Designing a minibinder against a cupin

The target is a cupin from Pseudomonadota.

Target sequence: MLLPHITTDEHGHSLLGEVDLNMEPLGGFGGRDATYFRRIQAATQDVEYWRIGHALPGHFVDFAPTGASTFFAVFSGQMHMTVSNGESVQLARGDMMLAQDIAGQGHMTRFIGQEPCTYLMITMPGGFK

Starting binder: MTFKDLKNVDGMSKEELKERIKILIKLYKEDAKEGDSEFSKKFRERISFRIDILIEAYKKKKN

In silico complex, binder last:
Amino acid sequence: MLLPHITTDEHGHSLLGEVDLNMEPLGGFGGRDATYFRRIQAATQDVEYWRIGHALPGHFVDFAPTGASTFFAVFSGQMHMTVSNGESVQLARGDMMLAQDIAGQGHMTRFIGQEPCTYLMITMPGGFK
Amino acid sequence: MTFKDLKNVDGMSKEELKERIKILIKLYKEDAKEGDSEFSKKFRERISFRIDILIEAYKKKKN
């Protein structure tokens, strides 16, 4: 399962790419491939804290690093993230991403569309495993 | 915009400022194509102010 991924290059510029969650089969029932029933991440992540964000459309957070590896999940509305070279990703309900631009210029986040964005932030100070 | 935001601009090279200005102008234009909702108007006002700050920093930055 591939997610949008933001990292920082050697010049302090943020880059947009992808990260694999490395989903593994989690049990199965009689003669079926477990990949059709349940999958889970192979690695357990260390979480410091999590928070719920709520933002109105038109709001933005200017370019800034995340401070620590941060996982985002969107429950409603739309989140738009732009990196140093102008590439972007748009997240809506059910979308997830991993931000690891912990230094440098960071990324810009816009909340767009017509409805408020409600989202989960999970901070992982040990990085993503 | 806060004082912290102005300090972050001070650390950018002339080329980095130029690229950021281009990016923000592009985002302004993309938002303008989507209409004139109160949300879009607020976004464009705030982005325009940020663009102006970056242009002034670009003019002051030495080559």

All structures here are computed, so every effect on binding is a prediction rather than a measurement.

1. The binder's Ile23, in helix 1, rests against target Gly86. Does editing isoleucine 23 to valine increase predicted binding, decrease it or leave it unchanged? It increases it, and this design becomes the baseline for further edits. Valine keeps Gly86 and adds target Phe63, while binder Arg50 gains contact with target Phe60. The smaller branched side chain may let the helix settle more snugly.

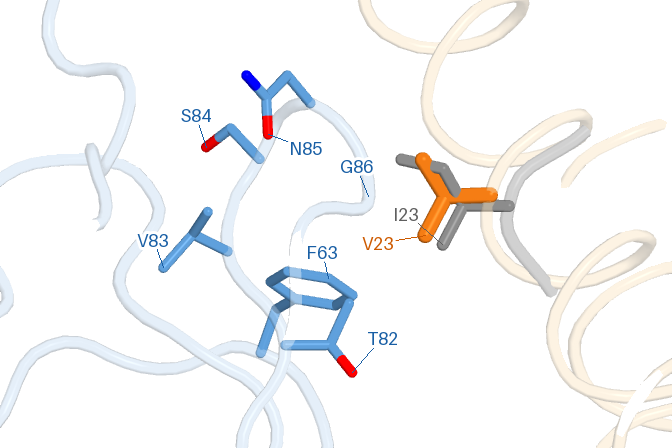
Isoleucine 23 to valine near target Phe63 and Gly86, with the old side chain gray, the new one orange and target residues blue. In every panel, a dashed line is a polar contact in that particular model; a bond that most other predictions lack is treated as absent in the text.

2. Binder Leu27 leans on target Thr82, and Arg46, in helix 2, hydrogen-bonds to target His59 and lies against Phe60. Are leucine 27 to proline and arginine 46 to asparagine good or bad for predicted binding? Very bad. The binder can no longer be placed reliably. Proline inside a helix is the natural suspect, though the edits are not separated.

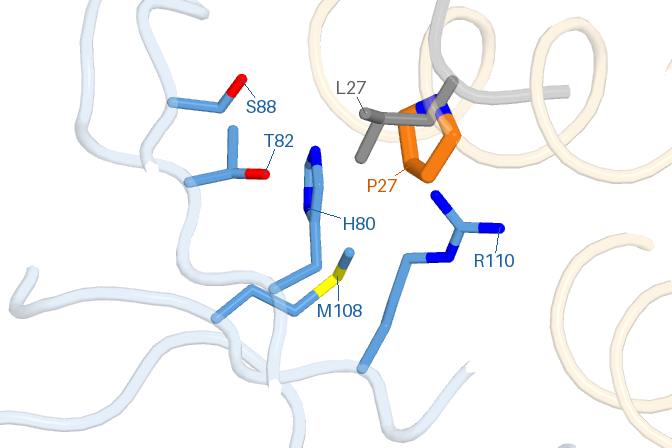
Leucine 27 to proline near target Thr82 and Met108.

3. Binder Leu24 grazes target Phe63 and Met108, while Arg50 meets target Phe60 and forms a salt bridge with Asp62. Are leucine 24 to histidine and arginine 50 to methionine harmful or helpful to the modelled complex? Harmful. No dependable arrangement emerges. Methionine cannot make the salt bridge, and histidine may be too polar for its neighbors.

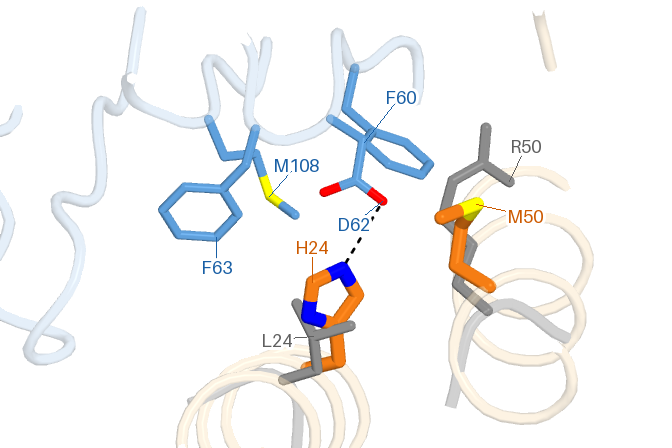
Leucine 24 to histidine and arginine 50 to methionine near target Phe60, Asp62 and Phe63.

4. Binder Glu16 hydrogen-bonds to target His13, loop residue Ser37 brushes target Gln114, and Arg46 engages target His59 and Phe60. How does predicted binding respond to glutamate 16 to arginine, serine 37 to valine and arginine 46 to threonine? It decreases sharply. The binder's position becomes uncertain. Reversing the charge beside His13 could be responsible, but so could the other edits.

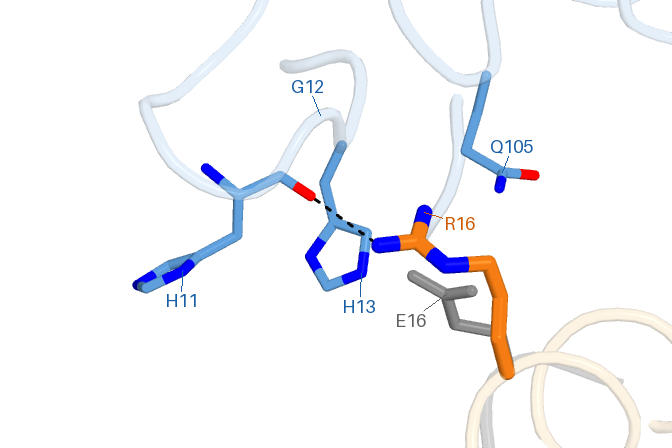
Glutamate 16 to arginine near target His13 and Gln105.

5. Binder Glu16 still bonds to target His13, and Leu24 only skims target Phe63 and Met108. Good or bad for predicted binding: glutamate 16 to aspartate with leucine 24 to tyrosine? Good, and both enter the baseline. Asp16 hydrogen-bonds to target His13 and Gln105. Tyr24 lays its ring against target Phe63 and hydrogen-bonds to Asp62, which plausibly suits a patch that is part aromatic and part charged. Either edit could supply the gain.

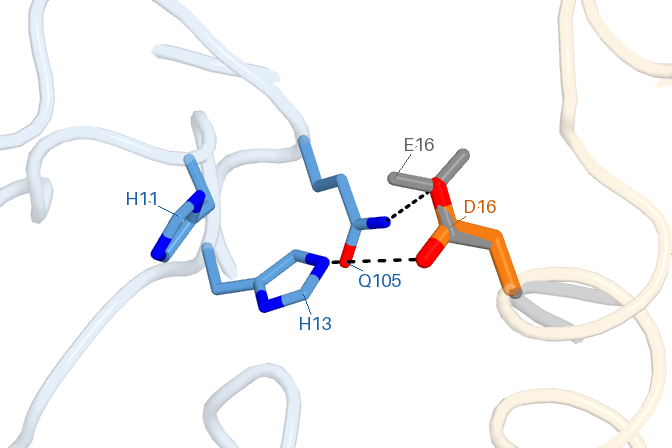
Glutamate 16 to aspartate near target His13 and Gln105.

6. Binder Arg20 lies along target Phe63 and hydrogen-bonds to Gln105, while Phe39, in helix 2, covers target Pro57. Do arginine 20 to methionine and phenylalanine 39 to alanine harm or help the modelled complex? They harm it. Met20 keeps Phe63, but both it and binder Asp16 lack a bond to Gln105, and Ala39 only grazes target Pro57 and Gly58. Losing the polar contacts may be the cost.

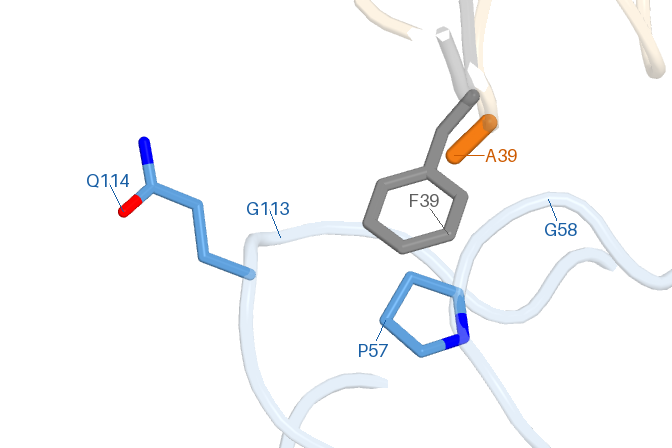
Phenylalanine 39 to alanine near target Pro57 and Gly58.

7. Binder Phe43 sits against target Phe60, Met108 and Arg110, and Arg46 also meets Phe60. With phenylalanine 43 to aspartate and arginine 46 to leucine, does predicted binding rise, fall or hold? It falls steeply. Both new residues touch Phe60, but Asp43 reaches neither Met108 nor Arg110. A short, charged side chain is probably a poor substitute for a ring on this largely nonpolar patch.

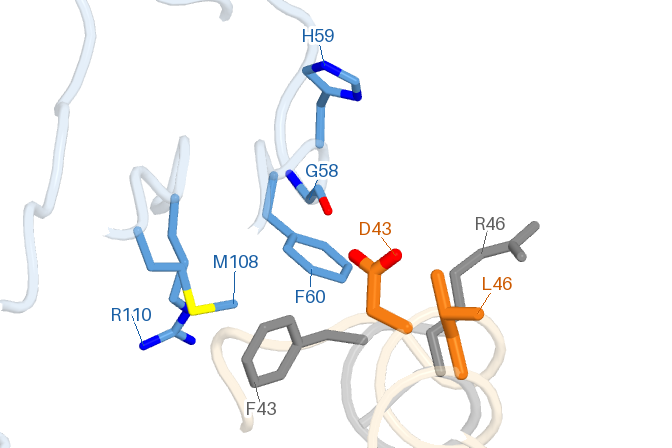
Phenylalanine 43 to aspartate and arginine 46 to leucine near target Phe60, Met108 and Arg110.

8. Binder Lys26 hydrogen-bonds to the backbone of target Gly86, Phe39 covers target Pro57, and Arg50 pairs with target Asp62. Are lysine 26 to aspartate, phenylalanine 39 to methionine and arginine 50 to histidine good or bad for predicted binding? Bad. Met39 contacts target Pro57 and Gly58, but Asp26 makes no lasting contact, and His50 touches only target Phe60. The missing salt bridge is again a plausible cause.

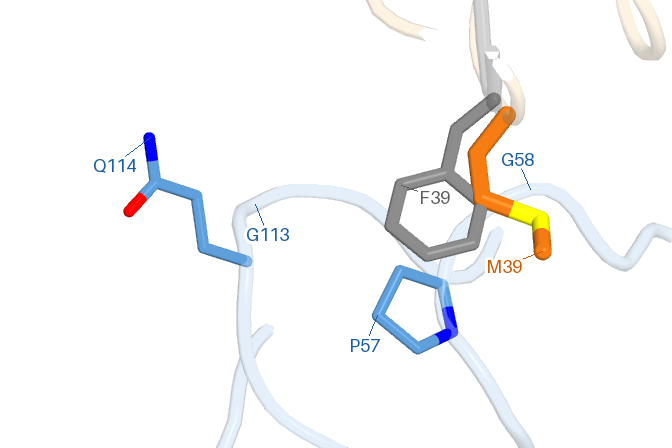
Phenylalanine 39 to methionine near target Pro57 and Gly58.

9. Binder Asp16 bonds to target His13 and Gln105, and Arg50 engages target Phe60 and Asp62. Is aspartate 16 to tryptophan with arginine 50 to phenylalanine harmful or helpful to the modelled complex? Harmful. The binder shifts. Trp16 spreads over target His11, Gly12, His13 and Gln105, still bonding to His13, and binder residues 5 to 7 reach target Asp62 and Phe63. But Phe50 disengages and binder Phe39 leaves target Pro57, so the new contacts apparently cannot repay the losses.

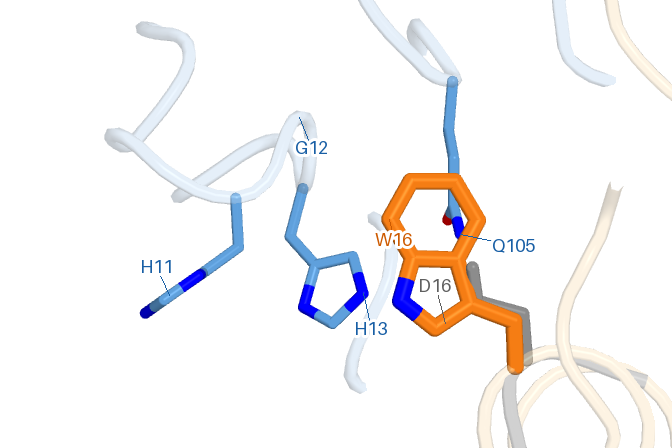
Aspartate 16 to tryptophan near target His11, His13 and Gln105.

10. Binder Met1 has no persistent partner, while Lys26 bonds to the backbone of target Gly86. Do methionine 1 to glutamine and lysine 26 to serine increase predicted binding, decrease it or leave it unchanged? It is roughly unchanged, and the baseline stays. Neither new residue holds on to the target, suggesting that the lysine's hydrogen bond contributes little.

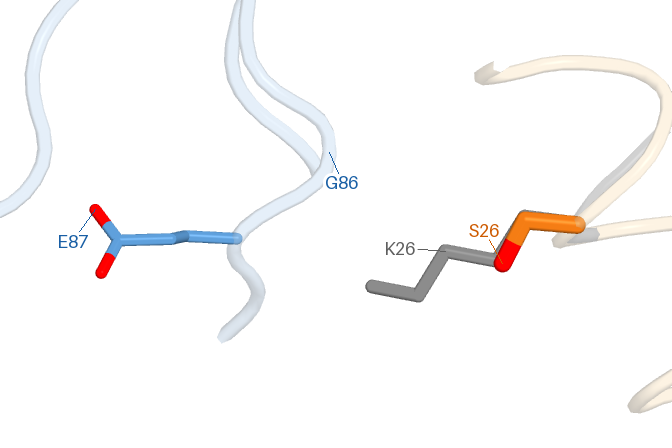
Lysine 26 to serine near target Gly86 and Glu87.

11. Binder Arg20 contacts target Phe63 and Gln105, and Val23 fits against target Phe63 and Gly86. Good or bad for predicted binding: arginine 20 to phenylalanine with valine 23 to tyrosine? Very bad. The model finds no trustworthy placement. Rings on neighboring helical turns may crowd the interface, and phenylalanine cannot hydrogen-bond to Gln105.

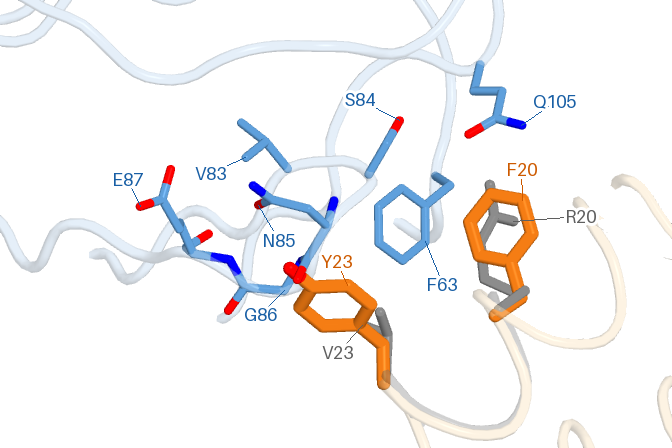
Arginine 20 to phenylalanine and valine 23 to tyrosine, laid onto the baseline's pose near target Phe63, Gly86 and Gln105.

12. Binder Asp5, in a loop, lies near the like charge of target Asp62, and Val23 meets target Phe63 and Gly86. Do aspartate 5 to asparagine and valine 23 to methionine harm or help the modelled complex? They harm it badly. Asn5 has no steady partner. Met23 adds target Ser84 and binder Arg46 bonds to target His59, but binder Lys26 loses Gly86. These contacts hardly explain so large a drop, though methionine may be too long here.

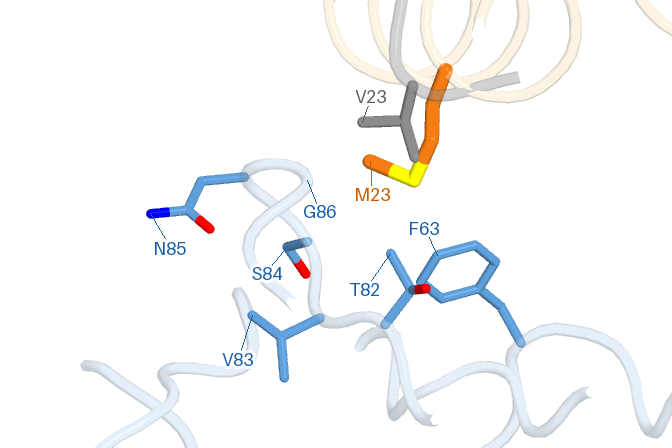
Valine 23 to methionine near target Phe63, Ser84 and Gly86.

13. Binder Met1 is unengaged, Val23 meets target Phe63 and Gly86, and Phe39 covers target Pro57. What happens to predicted binding with methionine 1 to aspartate, valine 23 to asparagine and phenylalanine 39 to asparagine? It decreases. The binder moves, with Asp1 brushing target Phe63, Asn39 meeting target Gly58, and Asn23 bonding to the backbone of target Asn85. Binder Arg20 and Tyr24 bond to the backbone of target Ser84, but Arg20 leaves Phe63 and Asp16 loses target His13 and Gln105. A polar residue at 23 may encourage this poorer fit.

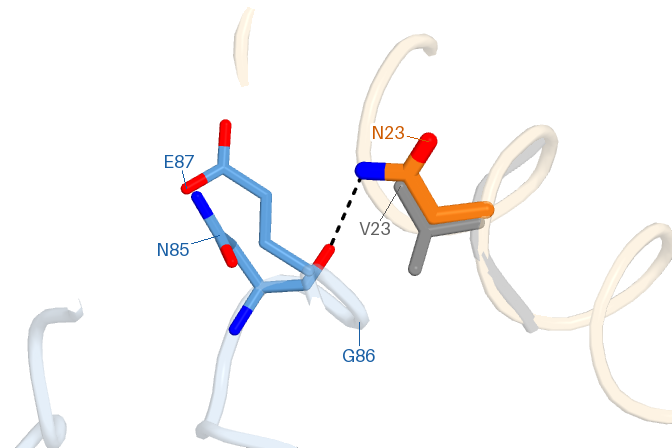
Valine 23 to asparagine near target Asn85 and Gly86, with the old binder laid onto the new pose.

14. Binder Leu27 now rests on target Met108, and Asp31 forms a salt bridge with target Arg110. Are leucine 27 to tryptophan and aspartate 31 to glutamate good or bad for predicted binding? Bad. Trp27 reaches target Phe60, Met108 and Arg110, while Glu31 only skims Arg110 and binder Glu30 takes over the salt bridge. Binder Val23 and Lys26 lose target Gly86, and Phe39 loses target Pro57, so the added bulk may pry neighboring contacts apart.

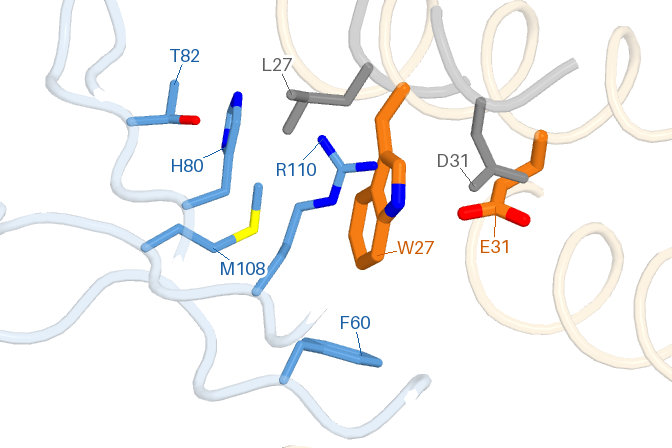
Leucine 27 to tryptophan and aspartate 31 to glutamate near target Phe60, Met108 and Arg110.

15. Binder Val23 meets target Phe63 and Gly86, Asp31 pairs with target Arg110, and Ile47 leans on target Phe60. Are valine 23 to tyrosine, aspartate 31 to glutamine and isoleucine 47 to alanine harmful or helpful to the modelled complex? Very harmful. The binder has no reliable position. Crowding at 23, a missing charge at 31 and less nonpolar surface at 47 could all contribute.

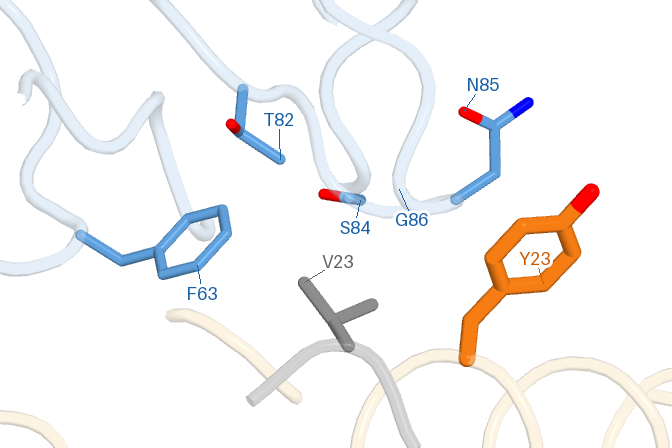
Valine 23 to tyrosine near target Phe63 and Gly86.

16. Binder Glu19, in helix 1, has no lasting partner, and Phe39 covers target Pro57. Do glutamate 19 to glutamine and phenylalanine 39 to alanine raise predicted binding, lower it or leave it alone? They raise it, and both join the baseline. Gln19 hydrogen-bonds to the backbone of target Asn85, probably because its amide can donate a hydrogen where glutamate cannot. Ala39 only grazes target Pro57 and Gly58, so the ring seems dispensable, which points to the Arg20 edit as the trouble in trial 6.

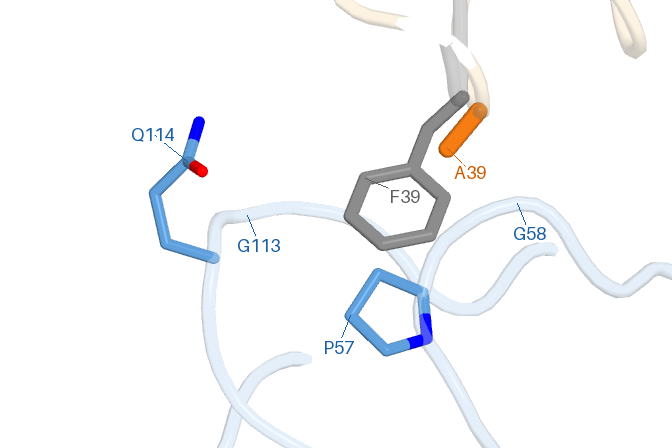
Phenylalanine 39 to alanine near target Pro57 and Gly58.

17. Binder Val23 still fits against target Phe63 and Gly86. Good or bad for predicted binding: valine 23 to alanine? Bad. Alanine makes only glancing contact with target Phe63, Ser84 and Gly86, and binder Gln19 now rests against target Ser84 and Asn85 without its hydrogen bond. Alanine seems to underfill a space that isoleucine overfills.

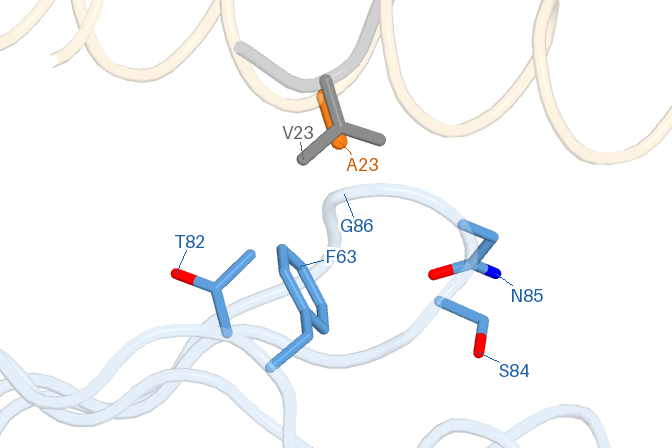
Valine 23 to alanine near target Phe63, Ser84 and Gly86.

18. Binder Asn8, in a loop, makes no steady contact, while Arg46 and Ile47 both lie against target Phe60. Do asparagine 8 to glycine, arginine 46 to asparagine and isoleucine 47 to methionine harm or help the modelled complex? They help, and all are kept. Gly8 stays unengaged, Asn46 retains Phe60, and Met47 spans Phe60 and target Met108. Binder Tyr24 gains Met108 as Phe43 gives it up. Flexible methionine may fill this nonpolar patch better, though no edit is isolated. Asn46 is tolerated here, strengthening the suspicion of proline in trial 2.

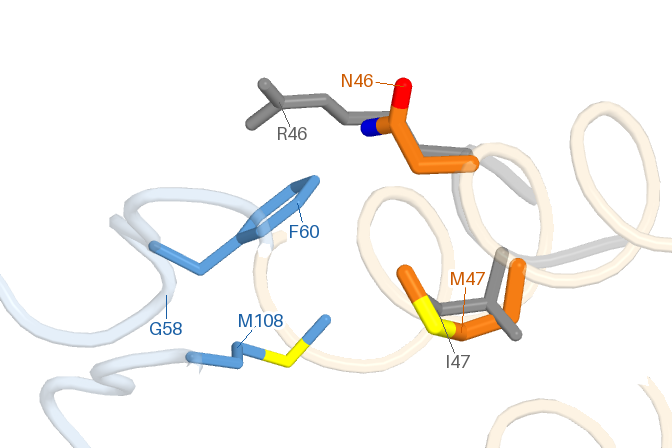
Isoleucine 47 to methionine and arginine 46 to asparagine near target Phe60 and Met108.

The design from trial 18 is the best overall, with a confidently modelled interface and far better predicted binding than the start. It carries the edits of trials 1, 5, 16 and 18.

Final binder: MTFKDLKGVDGMSKEDLKQRIKVYIKLYKEDAKEGDSEASKKFRENMSFRIDILIEAYKKKKN

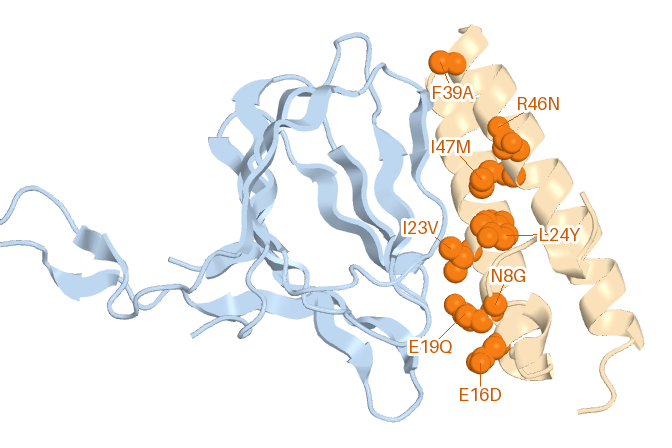
The final complex, with the target pale blue, the binder pale orange and side chains that differ from the start as orange spheres.

What does this target want from a binder? The predictions favor nonpolar cover for target Phe60, Phe63 and Met108, supplied by a ring at binder position 43, leucine at 27, methionine at 47 and tyrosine at 24, whose hydroxyl can also reach target Asp62. Position 23 does best with compact, branched valine beside target Gly86. Around this core, they favor charged or polar binder residues: Asp16 for target His13 and Gln105, Arg20 for Gln105, Gln19 for the Asn85 backbone, Asp31 for Arg110 and Arg50 for Asp62. Binder positions 26, 39 and 46 appear to tolerate smaller side chains.

The predictions argue against bulky, polar or very small residues at 23, proline or tryptophan at 27, aspartate at 43, and giving up Arg20, Asp31 or Arg50. Apart from the size preference among alanine, valine and isoleucine at 23, these lessons are inferred from edits made together.